Mutating a minibinder against a four-helix bundle protein

The starting design is a 65-residue minibinder that lays its first and third helices against a helical face of its target, a four-helix bundle protein from Candidatus Kuenenbacteria. All structures and binding effects described here, however plausible, are computed rather than measured.

The target sequence, possibly one domain of the protein: MDYQNNTRNPEDLYARIKKFVVEVIRLVEKLPHDTIGYRIGGQLVDSSGSIGANYAEAQSSRSKKEFGAICGIALKESKETLFWLEIIKDSNIVNENLDSLIDECQQLSKILAKIIINCYQNQK

The starting binder: NSSSSSSSSDSEEEKQLMYKFLELLVEAASTRDDELLRSTAKQMREKLKPEVVEFLLDVYKALRQ

The predicted pose of the binder on its target:
Amino acid sequence: MDYQNNTRNPEDLYARIKKFVVEVIRLVEKLPHDTIGYRIGGQLVDSSGSIGANYAEAQSSRSKKEFGAICGIALKESKETLFWLEIIKDSNIVNENLDSLIDECQQLSKILAKIIINCYQNQK
Amino acid sequence: NSSSSSSSSDSEEEKQLMYKFLELLVEAASTRDDELLRSTAKQMREKLKPEVVEFLLDVYKALRQ
Repeated sequence: MDYQNNTRNPEDLYARIKKFVVEVIRLVEKLPHDTIGYRIGGQLVDSSGSIGANYAEAQSSRSKKEFGAICGIALKESKETLFWLEIIKDSNIVNENLDSLIDECQQLSKILAKIIINCYQNQK
Repeated sequence: NSSSSSSSSDSEEEKQLMYKFLELLVEAASTRDDELLRSTAKQMREKLKPEVVEFLLDVYKALRQ
């Protein structure tokens, strides 16, 4: 019982992704309530939610190769999420510093990429 | 590698439903509408894989805090 769950690296990636998705939703709530804000917000919620949905589904994988393939989908969604976060930052449509959220998105992408590489790694 | 045990609905439809369900969960959290949460969760369980439902409900719990 001494190694009970811990929200840190990397065994708690699920919790970290969940927290990230919640933070994206909080940002979306601050977007302008107009056509542009709704369209960007919808893309962000879709792509960030898909990171978590795919990673959650990957936990039921039966092989390392299958796990890596589904994590590849989550990685693609994290890149789309990063794109929209950069658009929001560069367009100045919110009065909020996005650097920490963008950094977290980049870190999640790096973690997912490492997972995928390990799934193809020749472990002899 | 056996294929997935239940691919009941179109995966495109499942993705669109997840997007819609997230909107409903955000609304339920912001208005503290427990009936909306219950009806949304019931629909999610009918249409989405259990792992996805669990993730979405975990997001809801965090939003409600």

From the binder's first helix, Lys15 and Tyr19 lie against target Asp46, with Lys15 also forming a salt bridge to target Glu77. Binder Met18, Leu22 and Val26 meet target Ala53, Val45 and Ile25, respectively, and Lys49, in a binder loop, pairs with target Glu57. From the third helix, Phe55 sits among target Tyr14, Lys18, Val21 and Gly52, Val59 touches target Val21, and Leu63 rests on target Ile25.

Each variant is made from the parent, meaning the best design so far, and is compared with it.

The K15R/L63H variant is set against the starting design, and its predicted binding is found to be inferior. Arg15 keeps the salt bridge to target Glu77 and adds others to Asp46 and Glu80. His63 still touches target Ile25 but trades a backbone hydrogen bond with Arg26 for a hydrogen bond to Glu29. Binder Glu14 also comes near the like-charged target Glu57. That repulsion, or a polar ring beside Ile25, may outweigh the new salt bridges, but the two mutations cannot be judged separately.

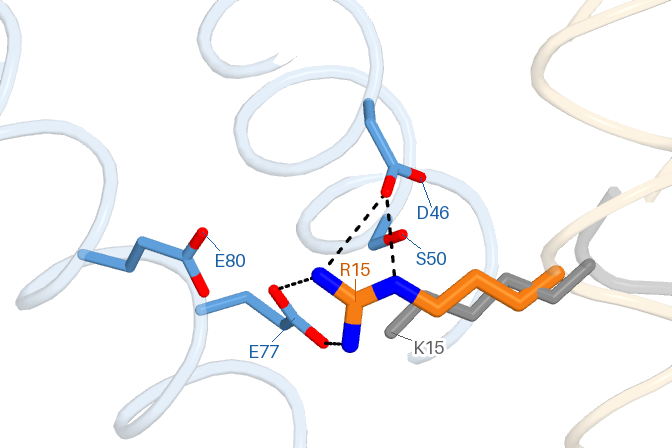
K15R is shown with target Asp46, Glu77 and Glu80; in the close-ups, old side chains are gray, new ones orange and target residues blue. Dashes in these pictures mark polar contacts in a single prediction; the discussion ignores those that don't recur across predictions.

S7E/L63I: predicted binding improves over the parent. Position 7, in a loop, has no lasting contact with the target as either serine or glutamate. Ile63 preserves the contact with target Ile25 and the backbone hydrogen bond to Arg26, and also reaches Val22. This wider nonpolar contact is the likelier cause, though it is not tested alone. Elsewhere, binder Tyr19 leaves target Gly42, and binder Glu23 comes close to target Asp46. Both mutations are carried forward.

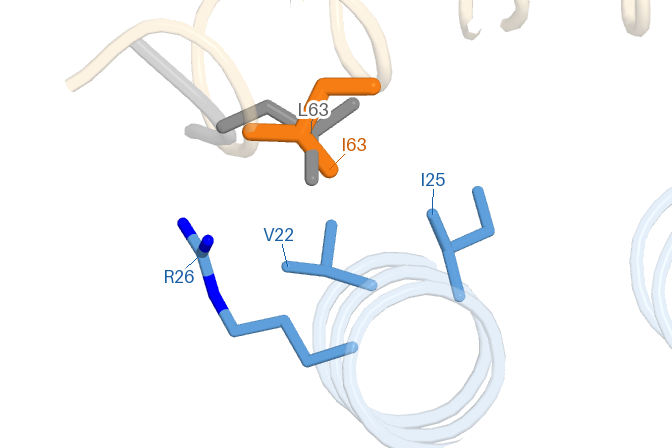
L63I is shown with target Val22, Ile25 and Arg26.

The binder is altered by A62V. Its modelled grip is thereby greatly loosened, and no reliable placement on the target emerges. In the parent, Ala62 of the third helix lies against target Val22 and makes a backbone hydrogen bond to Arg26. Valine's two extra methyl groups may not fit where the helices approach so closely.

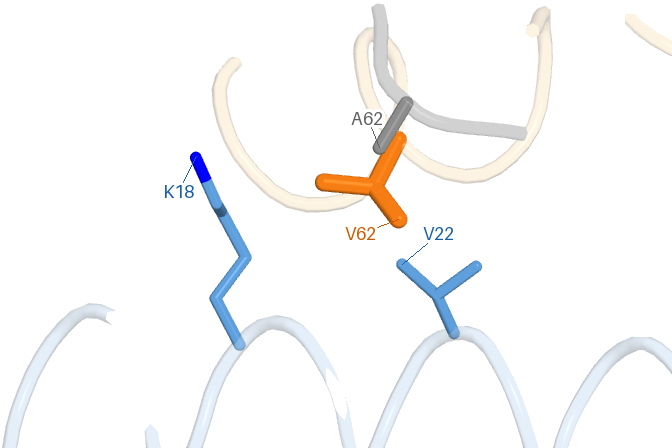
A62V is overlaid on the parent's pose, beside target Lys18 and Val22.

The E23R variant is compared with the parent, and its predicted binding proves superior. Glu23, on the first helix, holds a negative charge near target Asp46, whereas Arg23 forms a salt bridge with it. Binder Met18 also gains contact with target Gly49. Turning a repulsion into an attraction is a natural explanation for the gain from this single mutation, and Arg23 joins the parent.

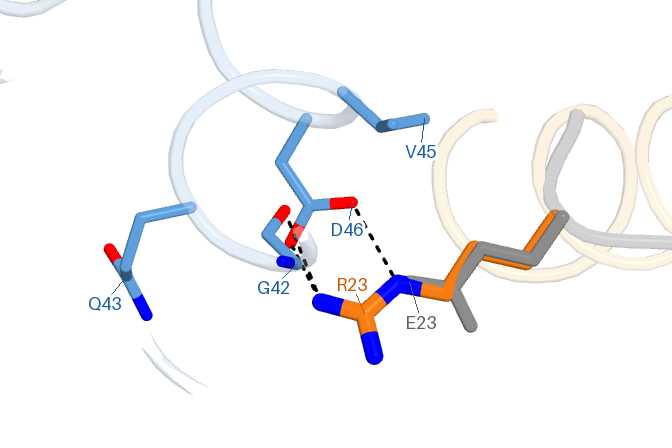
E23R is shown with target Gly42, Gln43, Val45 and Asp46.

R23P: predicted binding deteriorates sharply. The salt bridge to target Asp46 disappears, and Pro23 makes no sustained contact. Proline also lacks the backbone NH needed for helical hydrogen bonding, so it may distort the first helix. In keeping with that, binder Met18, Val26 and Phe55 lose their respective contacts with target Ser50, Ile25 and Ala53, although binder Lys15 regains its salt bridge to Glu77.

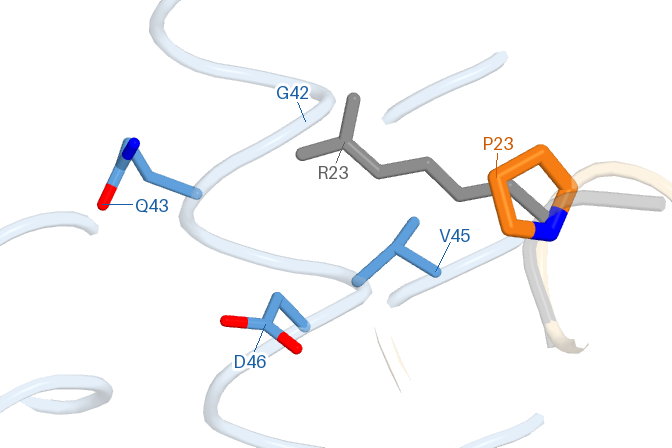
R23P is shown with target Gly42, Gln43, Val45 and Asp46.

The binder receives S11K, and its predicted grip stays about as it was. Neither serine nor lysine at this early position in the first helix engages the target consistently, so the added charge seems to have no partner. The parent retains Ser11.

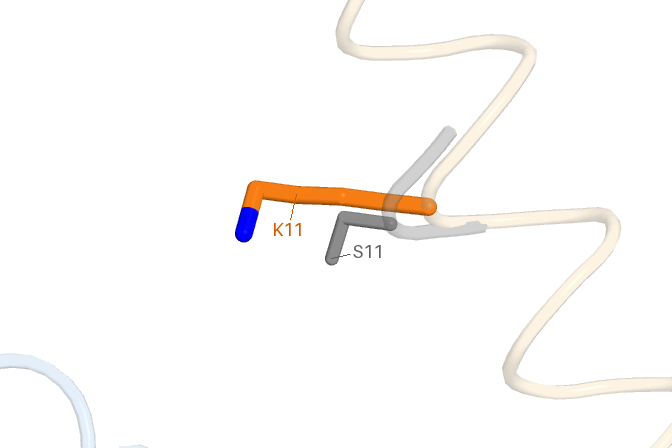
S11K is shown, with no target residue near enough to draw.

The F55H variant is set against the parent, and its predicted binding is far inferior, with no dependable model of the complex. In the parent, Phe55 nestles among target Tyr14, Lys18, Val21, Gly52 and Ala53. The small glycine and alanine leave room for a broad nonpolar ring. Histidine is also a ring, but it is smaller and polar, and probably covers this hollow poorly.

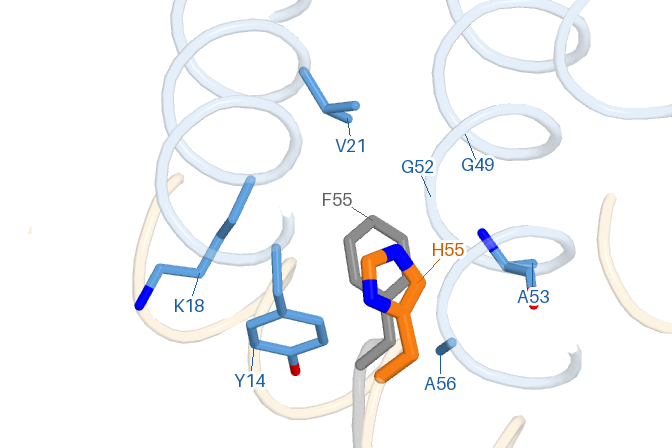
F55H is overlaid on the parent's pose, among target Tyr14, Lys18, Val21, Gly52 and Ala53.

E51Q/V59F: predicted binding falls far below the parent's, and the binder's position becomes uncertain. In the parent's third helix, Glu51 lies against target Ala56 and Ser60, and Val59 against target Val21. Glutamine preserves glutamate's shape, whereas phenylalanine is much bulkier than valine. Crowding at position 59 is therefore the more plausible cause, though the pair does not prove it.

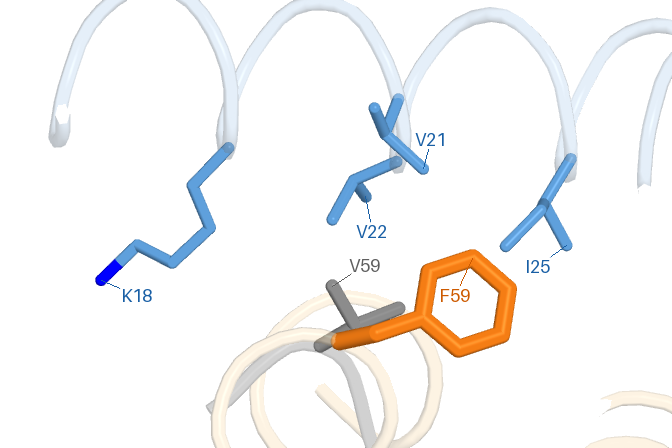
V59F is overlaid on the parent's pose, near target Lys18, Val21, Val22 and Ile25.

The binder is altered by F55M. Its computed grip is greatly weakened, and again no trustworthy arrangement is found. Methionine is nonpolar, but its slender, flexible chain is unlikely to span the hollow from target Tyr14 to Ala53 as the phenyl ring does. Together with the histidine result, this suggests that the site needs both shape and nonpolar character.

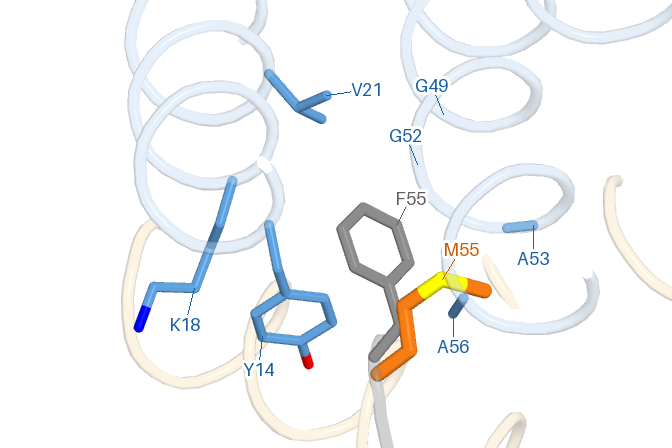
F55M is overlaid on the parent's pose, among target Tyr14, Lys18, Val21, Gly52 and Ala53.

The V26I variant is measured against the parent in the model, and its predicted binding is superior. Val26, on the first helix, touches target Ile25, while Ile26 also reaches Val45. One added carbon appears to fill the space between these nonpolar residues while preserving valine's branching next to the backbone. Binder Ala62 eases away from target Val22, but the balance is favorable, and Ile26 is carried forward.

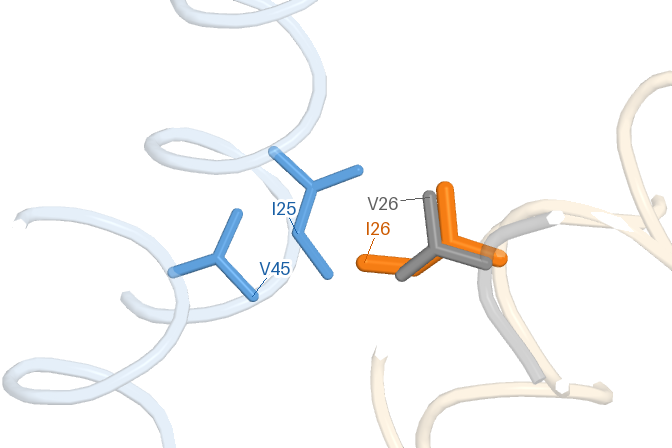
V26I is shown with target Ile25 and Val45.

K49R/F55T: predicted binding deteriorates severely, leaving no credible bound structure. Arginine could in principle maintain the salt bridge that binder Lys49 makes with target Glu57. Threonine is small and polar, and cannot supply the surface that Phe55 presents to target Tyr14, Val21 and their neighbors. The earlier single mutations point to position 55, leaving the effect of Arg49 unknown.

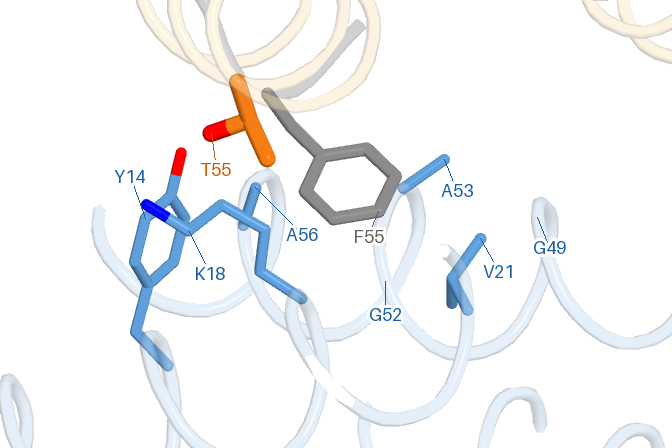
F55T is overlaid on the parent's pose, among target Tyr14, Lys18, Val21, Gly52 and Ala53.

The binder takes on S11K/E14R, and its modelled grip is essentially unchanged. Neither first-helix position has a persistent contact in the parent. Lys11 now just grazes target Glu57 and Ile73, and Arg14 finds no regular partner. Positive charge seems to offer little at this fringe of the interface, and neither mutation is kept.

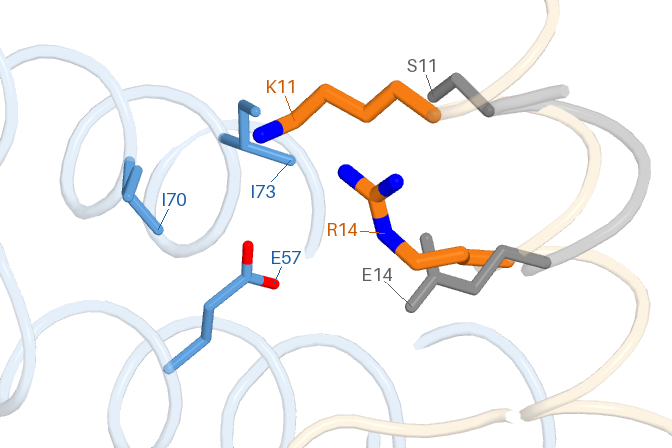
S11K/E14R is shown with target Glu57, Ile70 and Ile73.

The M18I/E51N variant is compared with the parent, and its predicted binding is inferior. Binder Met18 spans target Ser50 and Ala53, but the shorter Ile18 reaches only Ala53. Asn51 keeps the Ala56 contact and the Ser60 hydrogen bond that Glu51 makes with the target, and adds a hydrogen bond to the Ala56 backbone, but lies less snugly against Ser60. Binder Val52 gains contact with target Glu57. The shorter side chains may cover too little surface, with either or both responsible.

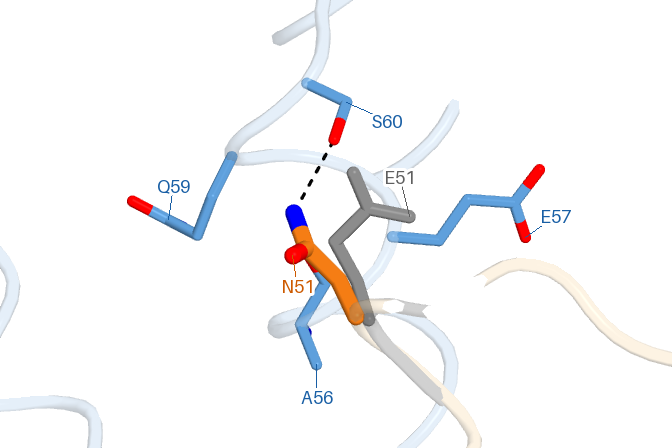
E51N is shown with target Ala56, Glu57, Gln59 and Ser60.

V59K: predicted binding drops steeply, and the complex can no longer be modelled with confidence. Binder Val59 rests on target Val21, next to the hollow occupied by Phe55. Lysine would put a long, charged side chain on this nonpolar patch, near the target's own positive Lys18. Poor fit and the cost of burying a charge are both plausible reasons.

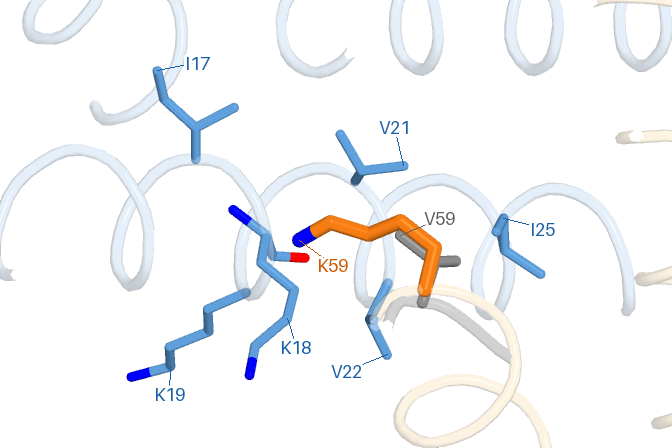
V59K is overlaid on the parent's pose, near target Lys18, Val21, Val22 and Ile25.

The binder is altered by I26L/I63G. Its predicted grip is much loosened, with no convincing placement on the target. In the parent, both isoleucines touch target Ile25, with Ile26 extending to Val45 and Ile63 to Val22 and Arg26. Glycine removes one side chain entirely and tends to destabilize helices, while leucine reshapes the other. Glycine looks the more damaging, but neither is tested alone.

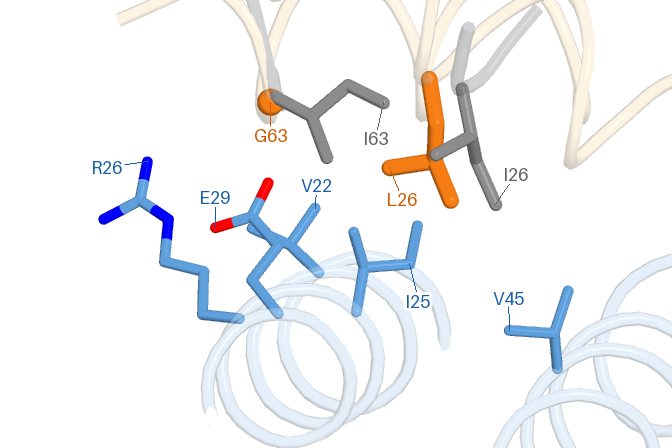
I26L/I63G is shown with target Val22, Ile25, Arg26 and Val45.

The A62S variant is set against the parent, and their predicted binding is indistinguishable. Ala62 now only brushes target Val22 and Arg26, and Ser62 sits more firmly against Val22 without evident benefit. Given the valine result, small size seems to matter more here than polarity. Ala62 stays.

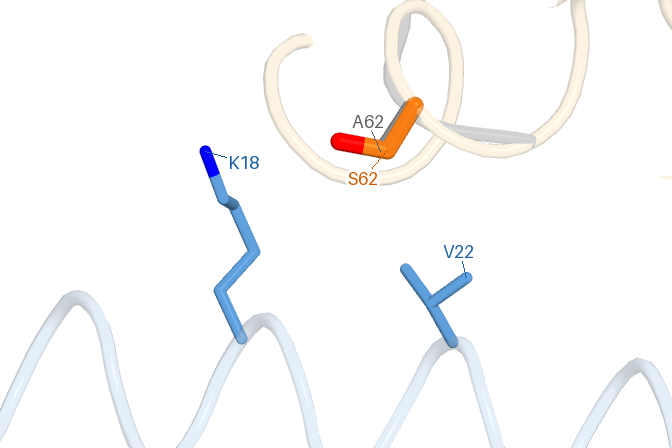
A62S is shown with target Lys18 and Val22.

V59I/I63L: predicted binding holds steady. Ile59 adds target Lys18 to the Val21 contact, and binder Asp58 gains a salt bridge to that same lysine. Leu63 keeps target Ile25 and the backbone hydrogen bond to Arg26, but no longer nestles against Val22 or Arg26. Gains and losses may cancel, or both may be small. The parent is unchanged.

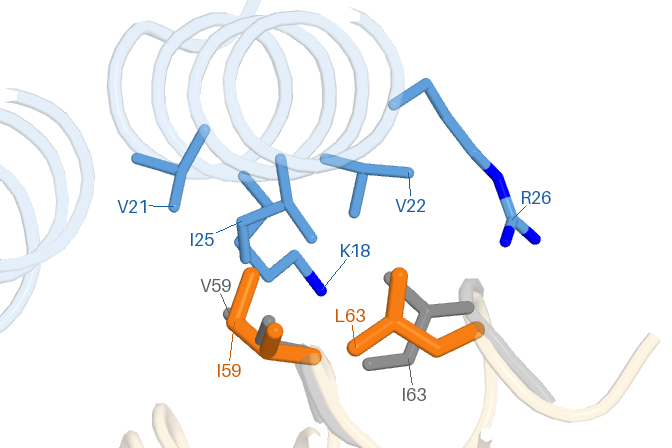
V59I/I63L is shown with target Lys18, Val21, Val22, Ile25 and Arg26.

The binder receives Y19K/R23D, and its computed grip slackens greatly. Lys19 lies against target Asp46, as Tyr19 does, and adds a salt bridge. Asp23, however, replaces the arginine's salt bridge with a like charge beside Asp46. Binder Ala62 gains contact with target Val22, while Ile63 loses some with Arg26. The renewed repulsion fits the earlier results at position 23, though losing the tyrosine ring may also contribute.

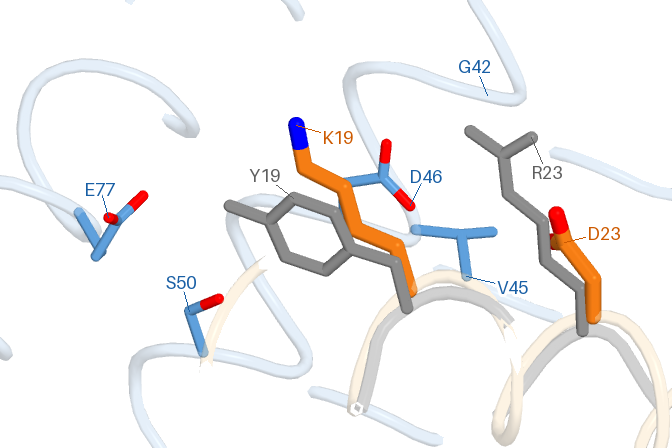
Y19K/R23D is shown with target Gly42, Val45, Asp46, Ser50 and Glu77.

The L17Y variant is compared with the parent, and its predicted binding is much the same. Although position 17 adjoins the binder's interface residue Met18, neither leucine nor tyrosine there keeps contact with the target. The larger ring presumably points away from it, and the mutation is not adopted.

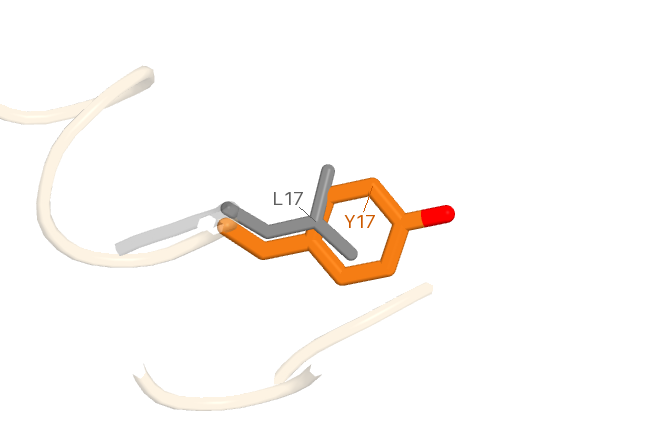
L17Y is shown, with no target residue within drawing range.

The best design overall carries S7E/E23R/V26I/L63I. It is predicted to bind far better than the starting design, and its interface is modelled with confidence.

The final sequence: NSSSSSESSDSEEEKQLMYKFLRLLIEAASTRDDELLRSTAKQMREKLKPEVVEFLLDVYKAIRQ

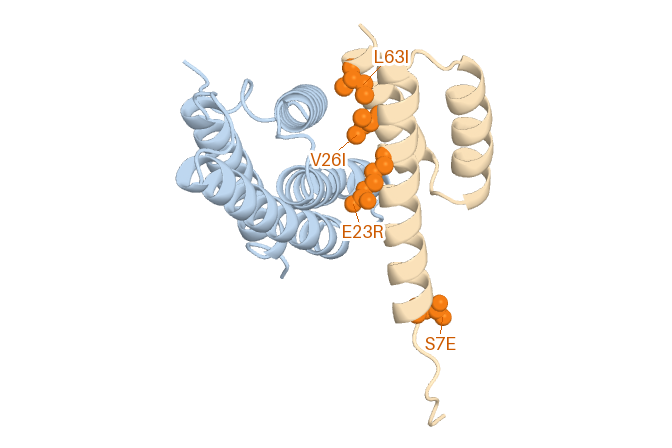
The final complex is shown with the target in pale blue, the binder in pale orange and the side chains that differ from the start as orange spheres.

Against this target, the predictions favor a closely fitted nonpolar core. Binder position 55 wants phenylalanine in the hollow around target Tyr14, Val21 and Gly52, and position 59 a compact aliphatic residue, valine or perhaps isoleucine, over target Val21. Isoleucine at 26 bridges target Ile25 and Val45. Isoleucine at 63 covers target Val22 and Ile25, though its advantage over leucine is less certain. Position 62 should stay as small as alanine or serine.

Around that core, the predictions favor arginine at binder position 23, opposite target Asp46. The best design also retains Met18, Tyr19, Leu22, Lys49, Glu51, Val52 and Asp58 in contact with the target, but none of these is tested alone. The mutations to avoid are an acid or proline at 23, a smaller or polar replacement at 55, a positive charge at 59, added bulk at 62 and, probably, a large ring at 59 or glycine at 63. Mutations at positions with little target contact, such as 11, 14 and 17, bring no predicted gain.